# Side-chain swaps in a minibinder against a DUF177 protein

The starting design is a helical minibinder of 80 residues, modelled against a DUF177 domain-containing protein from Campylobacterota.

Starting design: NDRVTRTNREHRRRLYAMIRPLSPLSRRRFAAMIEDRFGVVMAKYRSGKIDELIAMRLLKKVARELSKAIRAVAEEEARQ

Target: MEINKSFQGLELKAKSNKLKDGTFIIEGKLQGNVEVECIKCLKTFNREVNEDVKFKIVKPPYKGFDEEYDIIEMEKFDPTELLKSEVESIKNDYNICNECKTEEFNKEF

Predicted complex (target, then binder):
Amino acid sequence: MEINKSFQGLELKAKSNKLKDGTFIIEGKLQGNVEVECIKCLKTFNREVNEDVKFKIVKPPYKGFDEEYDIIEMEKFDPTELLKSEVESIKNDYNICNECKTEEFNKEF
Amino acid sequence: NDRVTRTNREHRRRLYAMIRPLSPLSRRRFAAMIEDRFGVVMAKYRSGKIDELIAMRLLKKVARELSKAIRAVAEEEARQ
Repeated sequence: MEINKSFQGLELKAKSNKLKDGTFIIEGKLQGNVEVECIKCLKTFNREVNEDVKFKIVKPPYKGFDEEYDIIEMEKFDPTELLKSEVESIKNDYNICNECKTEEFNKEF
Repeated sequence: NDRVTRTNREHRRRLYAMIRPLSPLSRRRFAAMIEDRFGVVMAKYRSGKIDELIAMRLLKKVARELSKAIRAVAEEEARQ
């Protein structure tokens, strides 16, 4: 099954495969630009995204561990909700604009 | 304690153990980064800006990124 969805500047192109236990395996590419806020100065900037992604969609609760796949808990798999979740995760990540990164340049972390 | 709070505590404890053998300056810098990075996620979670699932994913990401940085510094310090 193929997925091709876009939301707020981010595009997911992936293939899905449903396992016997109802788990979905999603593998593909996440590409685009997401408008985010710098955590330090609050200025808006575009974060470029170009990543290979692997998701495992499981019904909550999930208590396992997976080093290869990002675990996404959903009662029912919905590719649109998956993409919205990805955009929300990116917007709430630790985003720092280039100007503020200069203050942390000298290996000060 | 809910799952997010417990996971935050577990990641922080593991990272603090990883920085223990570093130089005093590096330990102080990483301790500040640990508190800042995890604190941002927890503040968003507690205020309701993000839900449990997003919070868990961000905690895992922060832990992974900091672990990588700590190991790089530990290797550099071991060569000196």

Binder helix 2 lies along target I39, K40, N92, Y94 and F109. Helix 3 meets target I72 and E73 in a strand, the target helix spanning S85 to N92, and nearby loops. From helix 1, binder R3 reaches target Y62 and E73. All structures and binding effects described here are computed predictions, not measurements.

## Trial 1: K44H

The swap K44H is predicted to impair binding. In helix 2, binder K44 rests against target N92 and hydrogen-bonds to its backbone. The shorter histidine probably cannot reach as far, although the variant has no reliable placement to show this.

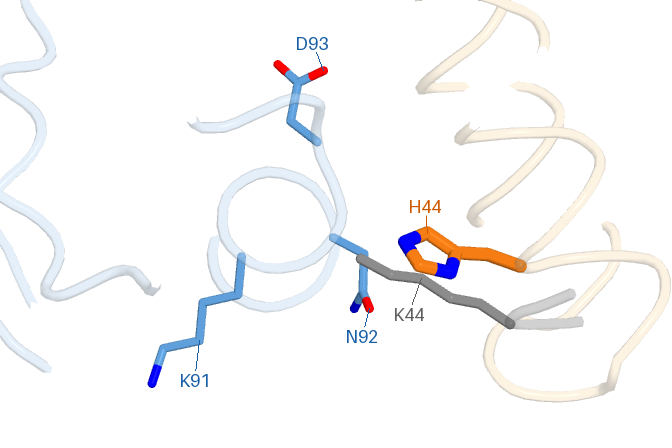
K44H near target K91, N92 and D93, with the old side chain gray, the new one orange and target residues blue. These views use one predicted model apiece and draw its polar contacts as dashes; the discussion ignores those that don't recur across predictions.

## Trial 2: M33Y+A69L

Predicted binding is about the same with M33Y+A69L, and neither swap is kept. Binder position 33 in helix 2 exchanges one aromatic partner, target F109, for another, F105, which may be an even trade. Binder position 69 has no lasting contact with either side chain.

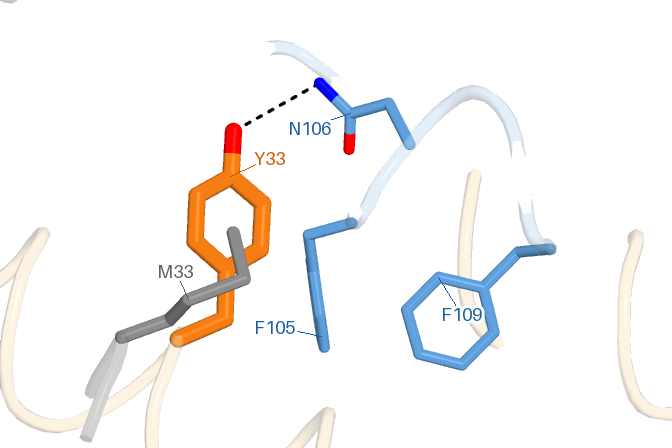
M33Y beside target F105, N106 and F109.

## Trial 3: R3G+R64A

The pair R3G+R64A is disfavored by the calculation. Glycine removes the binder side chain that forms a salt bridge with target E73 and a hydrogen bond to the Y62 backbone. Binder R64 only grazes target D70, making R3G the likelier cause, but the swaps are not separated and the variant's placement is uncertain.

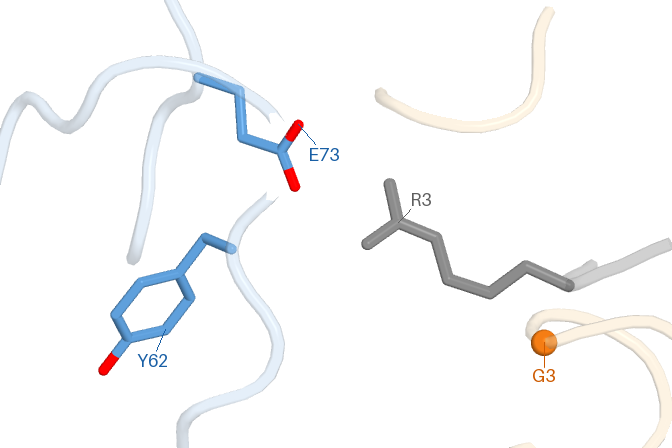
R3G with target Y62 and E73.

## Trial 4: R37L

With R37L, computed binding goes down sharply. Binder R37 in helix 2 lies against target Y94, and the leucine variant finds no dependable binding position. Arginine's long chain and flat tip may cover an aromatic ring better than a short, branched hydrocarbon does.

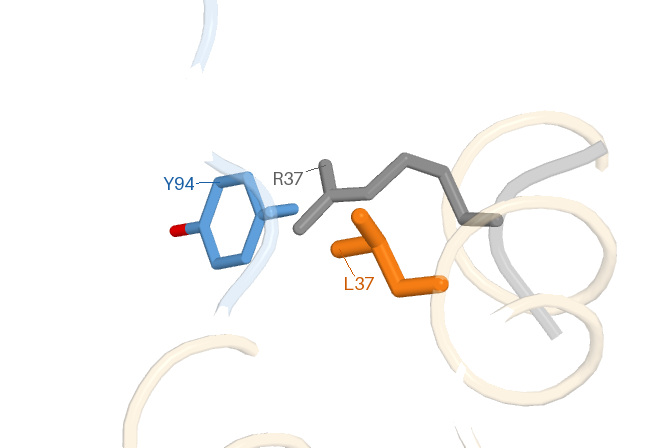
R37L next to target Y94.

## Trial 5: K61G

K61G is expected to reduce affinity greatly. In helix 3, binder K61 sits near the like charge of target R47 but forms a salt bridge with target D93. Glycine removes both interactions and may loosen the helix, so the costs apparently outweigh any relief from repulsion. The resulting complex is poorly defined.

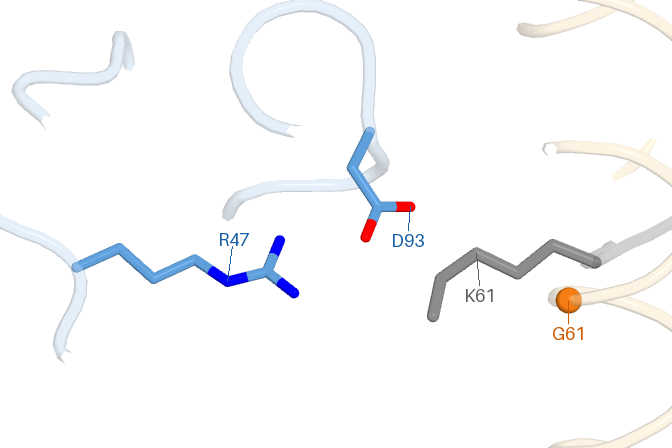
K61G with target R47 and D93.

## Trial 6: R3I

Predicted binding is weaker with R3I. Isoleucine offers bulk but cannot pair with target E73 or donate a side-chain hydrogen bond to target Y62. Although the variant cannot be placed reliably, this single swap suggests that binder position 3 contributes through polar chemistry.

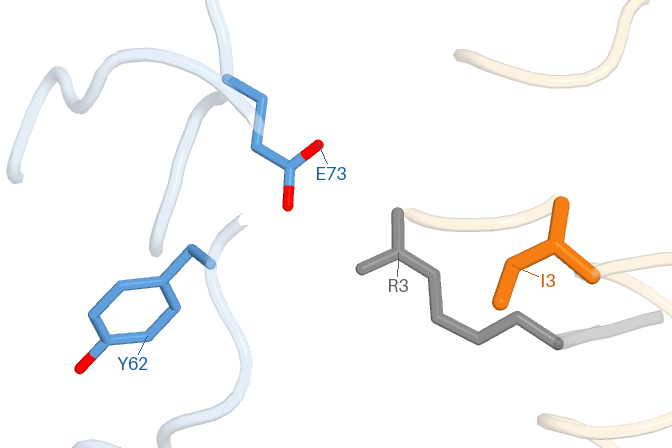
R3I near target Y62 and E73.

## Trial 7: S67I

S67I is predicted to improve binding, and the variant becomes the best design so far. In helix 3, binder S67 has no consistent partner, whereas isoleucine brushes target F65. Binder H11 also gains contact with that ring, and binder R14 and R57 form salt bridges with target E67 and D70, respectively. Since the direct contact is light, the benefit may come from a broader settling against this target loop.

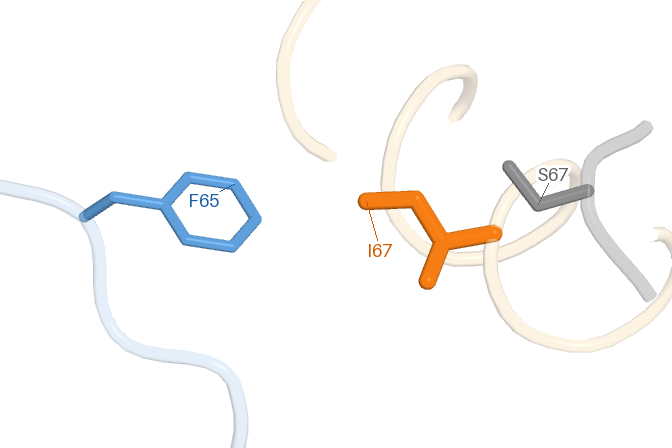
S67I beside target F65.

## Trial 8: D36N

Computed binding goes down when D36N is added. In helix 2, asparagine still touches target Y94 but loses aspartate's hydrogen bond to it, plausibly because a neutral amide is a weaker acceptor. Binder K61 also loses its hold on target D93. New contacts, including a salt bridge from binder R37 to that aspartate, apparently fail to compensate.

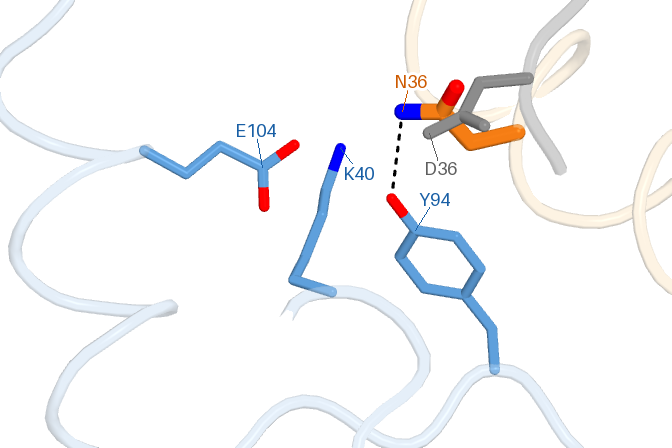
D36N among target K40, Y94 and E104.

## Trial 9: R3K+R37M

Together, R3K+R37M are strongly disfavored by the calculation. They alter both the salt bridge to target E73 and the contact with target Y94, and no trustworthy arrangement emerges. The result echoes R37L, another nonpolar replacement, but this pair alone cannot apportion the loss.

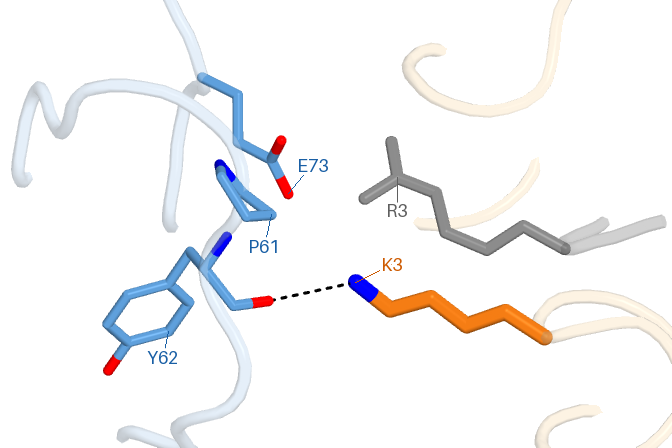
R3K with target P61, Y62 and E73.

## Trial 10: L58K

Predicted binding is far weaker with L58K. Binder L58 in helix 3 nestles against S89 and N92 of the target helix. Lysine would probably bury a charge in this close fit, though the variant's structure is too uncertain to confirm it.

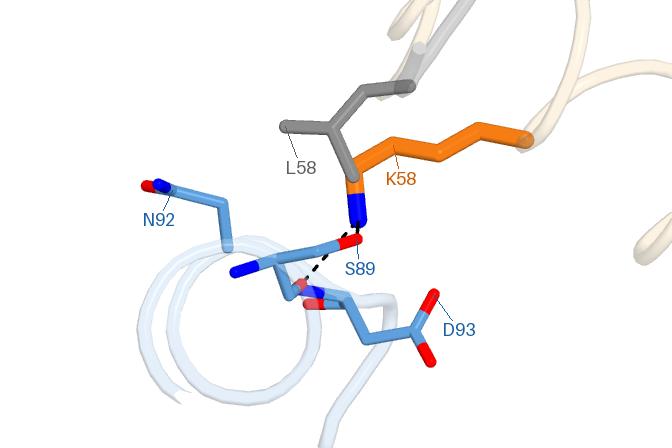
L58K near target S89, N92 and D93.

## Trial 11: R37E+L53F

R37E+L53F is expected to reduce affinity. Binder E37 retains contact with target Y94, while position 53 in helix 3 shifts from target E73 to I72 and S85. Binder I54 also gains target S85, so the contacts do not explain the loss. Charge reversal near an acidic surface and the larger ring are both possible causes.

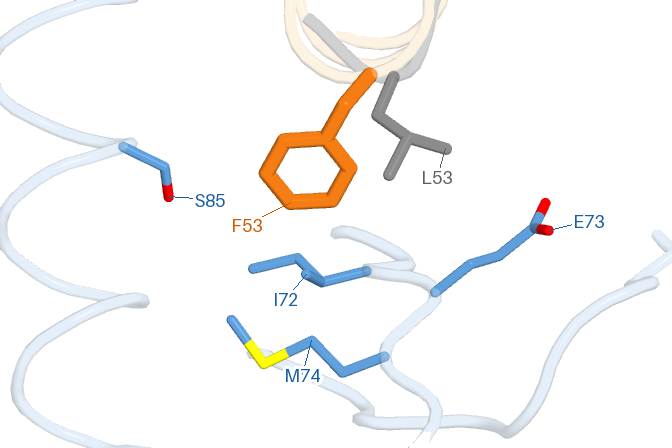
L53F among target I72, E73, M74 and S85.

## Trial 12: D36E+K44H

The combination D36E+K44H is predicted to impair binding severely. It changes two hydrogen-bonding residues of helix 2, those facing target Y94 and N92, and leaves the binder's position unresolved. K44H is already unfavorable in the starting design, so the loss cannot simply be assigned to glutamate.

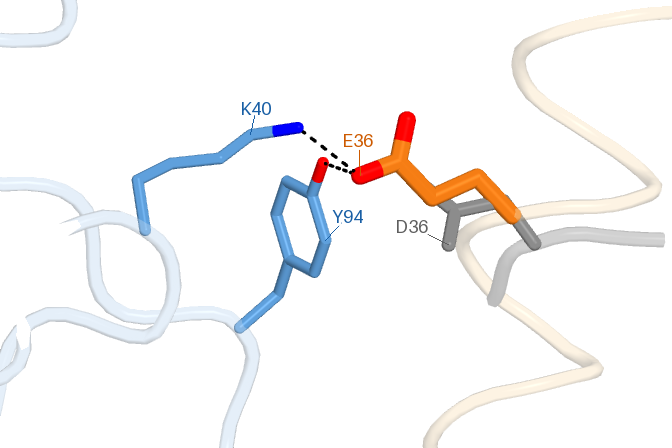
D36E beside target K40 and Y94.

## Trial 13: R3K

On its own, R3K makes predicted binding weaker. Lysine preserves the salt bridge with target E73, but binder R57 loses its bridge to target D70 while binder L58 gains contact with target D93. Positive charge alone seems insufficient, and arginine's broader tip may help seat the binder.

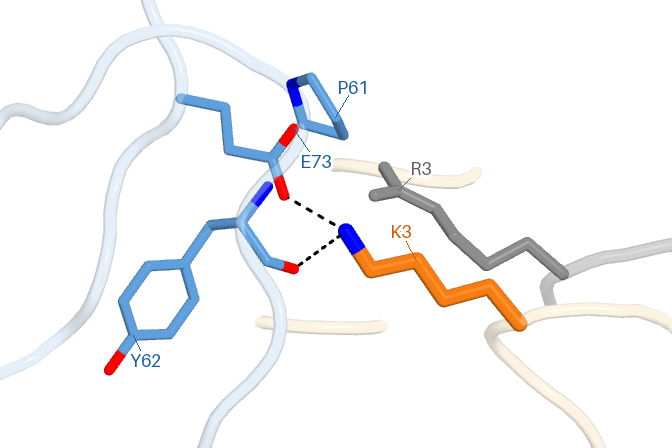
R3K near target P61, Y62 and E73.

## Trial 14: L25K+D36E

L25K+D36E leaves computed binding essentially unchanged and is not carried forward. Binder position 25 stays clear of the interface. Binder E36 keeps the hydrogen bond and contact with target Y94 and adds a salt bridge to target K40. Set beside D36N, this suggests that the carboxylate matters more than side-chain length.

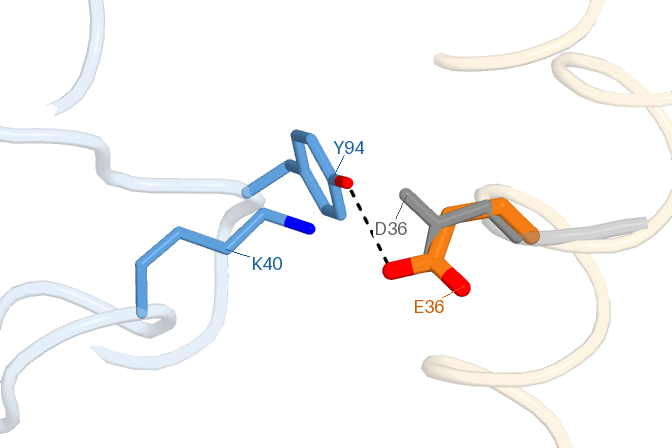
D36E with target K40 and Y94.

## Trial 15: I50S

Computed binding goes down steeply with I50S. Binder I50, in the loop between helices 2 and 3, leans on target N92, as do binder K44 and L58. Small, polar serine probably leaves a gap in this cluster, and the variant has no convincing placement.

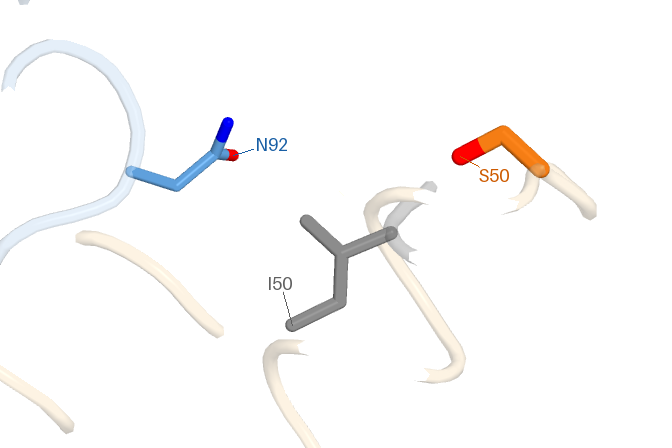
I50S near target N92, with the variant superimposed on the earlier design's pose.

## Trial 16: R57T

R57T is heavily disfavored by the calculation. From helix 3, binder R57 forms salt bridges with target D70 and E86, lies against target I72 and hydrogen-bonds to target S85. Threonine has neither the charge nor the reach to link strand and helix in this way, which likely explains why no well-defined complex results.

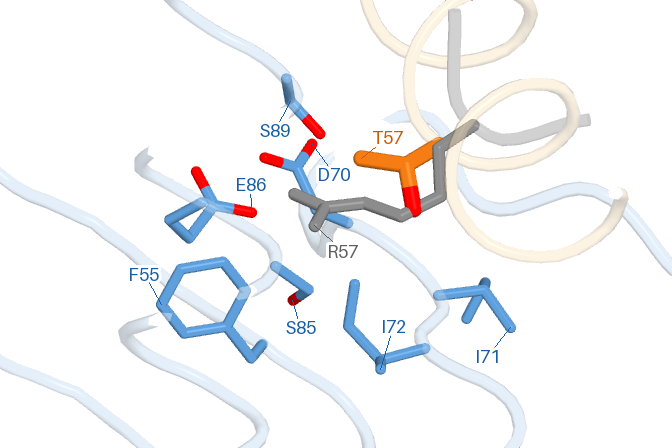
R57T among target D70, I72, S85 and E86.

## Trial 17: K44H+K60D

K44H+K60D is expected to enhance affinity greatly, and both swaps join S67I in the best design so far. Binder H44 only skims target N92, without lysine's backbone hydrogen bond. In helix 3, position 60 loses its hydrogen bond to the target D66 backbone but stays against target F65. Binder A63 and R64 now meet that ring too, and R64 also contacts target D70.

Given the earlier K44H results, K60D is the likelier source of the gain. A shorter side chain may let helix 3 approach the target loop more closely.

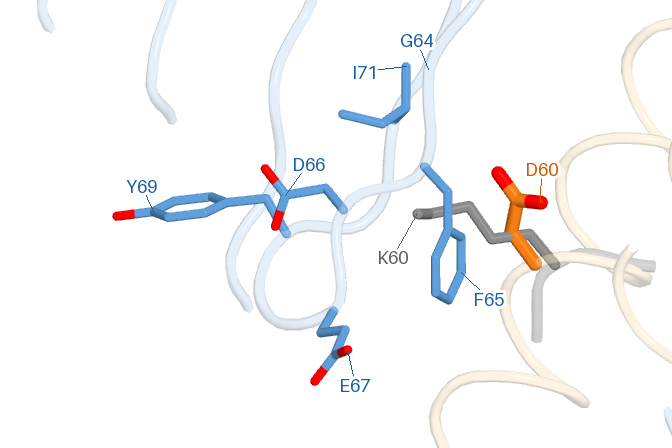
K60D beside target F65, D66 and E67.

## Trial 18: D60N

Predicted binding holds about level with D60N, so aspartate stays. Both side chains touch target F65, with some reshuffling of contacts elsewhere. Their similar size and different charge suggest that compactness matters more than negative charge at binder position 60.

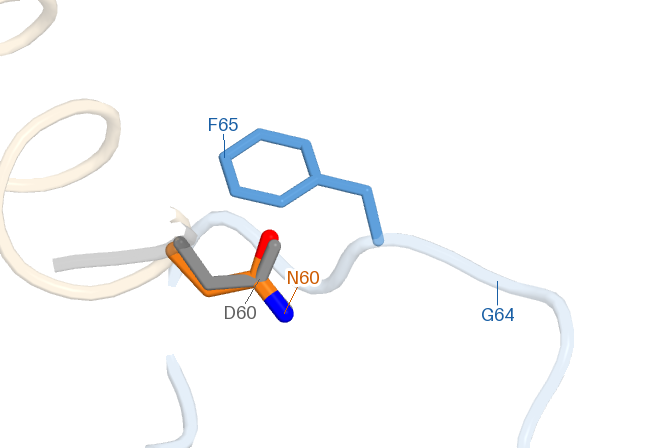
D60N with target G64 and F65.

## Trial 19: H44K

With H44K, predicted binding is stronger, and the swap is kept. The restored lysine again lies against target N92 and hydrogen-bonds to its backbone, while binder V40 regains target I39. This agrees with trial 1 and indicates that K60D produces the gain in trial 17 despite the histidine.

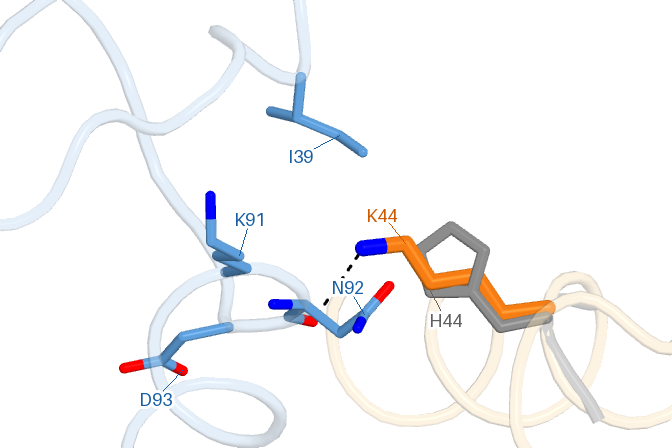
H44K near target I39, K91, N92 and D93.

## The resulting design and the target's preferences

The best design overall is S67I+K60D, whose predicted binding is far stronger than that of the start and whose interface is modelled with confidence.

Final design: NDRVTRTNREHRRRLYAMIRPLSPLSRRRFAAMIEDRFGVVMAKYRSGKIDELIAMRLLDKVARELIKAIRAVAEEEARQ

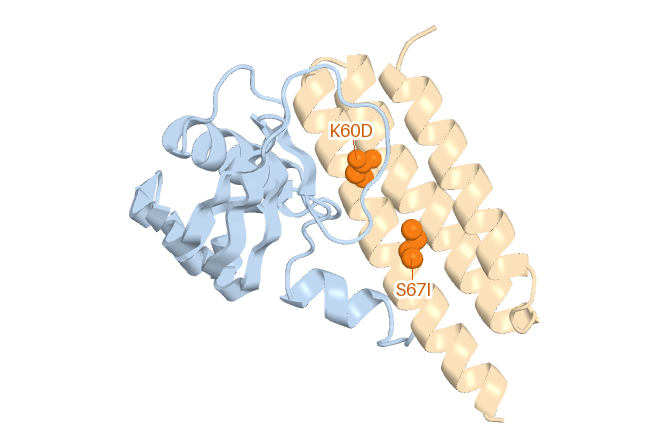
The whole final complex, with the target pale blue, the binder pale orange and the side chains changed by S67I+K60D as orange spheres.

The predictions favor long, basic binder side chains facing the target's acids: R57 between target D70 and E86, K61 at target D93, and arginine rather than lysine at position 3 for target E73. Around target N92, they favor hydrophobic I50 and L58 on the binder, with K44 reaching the target backbone. Target Y94 is best served by arginine at binder position 37 and a carboxylate at 36.

The predicted gains center on target F65, which suits a compact aspartate or asparagine at binder position 60 and isoleucine at 67. In the final model, binder H11, R14, A63 and R64 also gather around this ring.

The calculations disfavor stripping length and charge from binder positions 3, 57 or 61, placing polar or charged residues at 50 or 58, and using asparagine at 36, leucine at 37 or histidine at 44.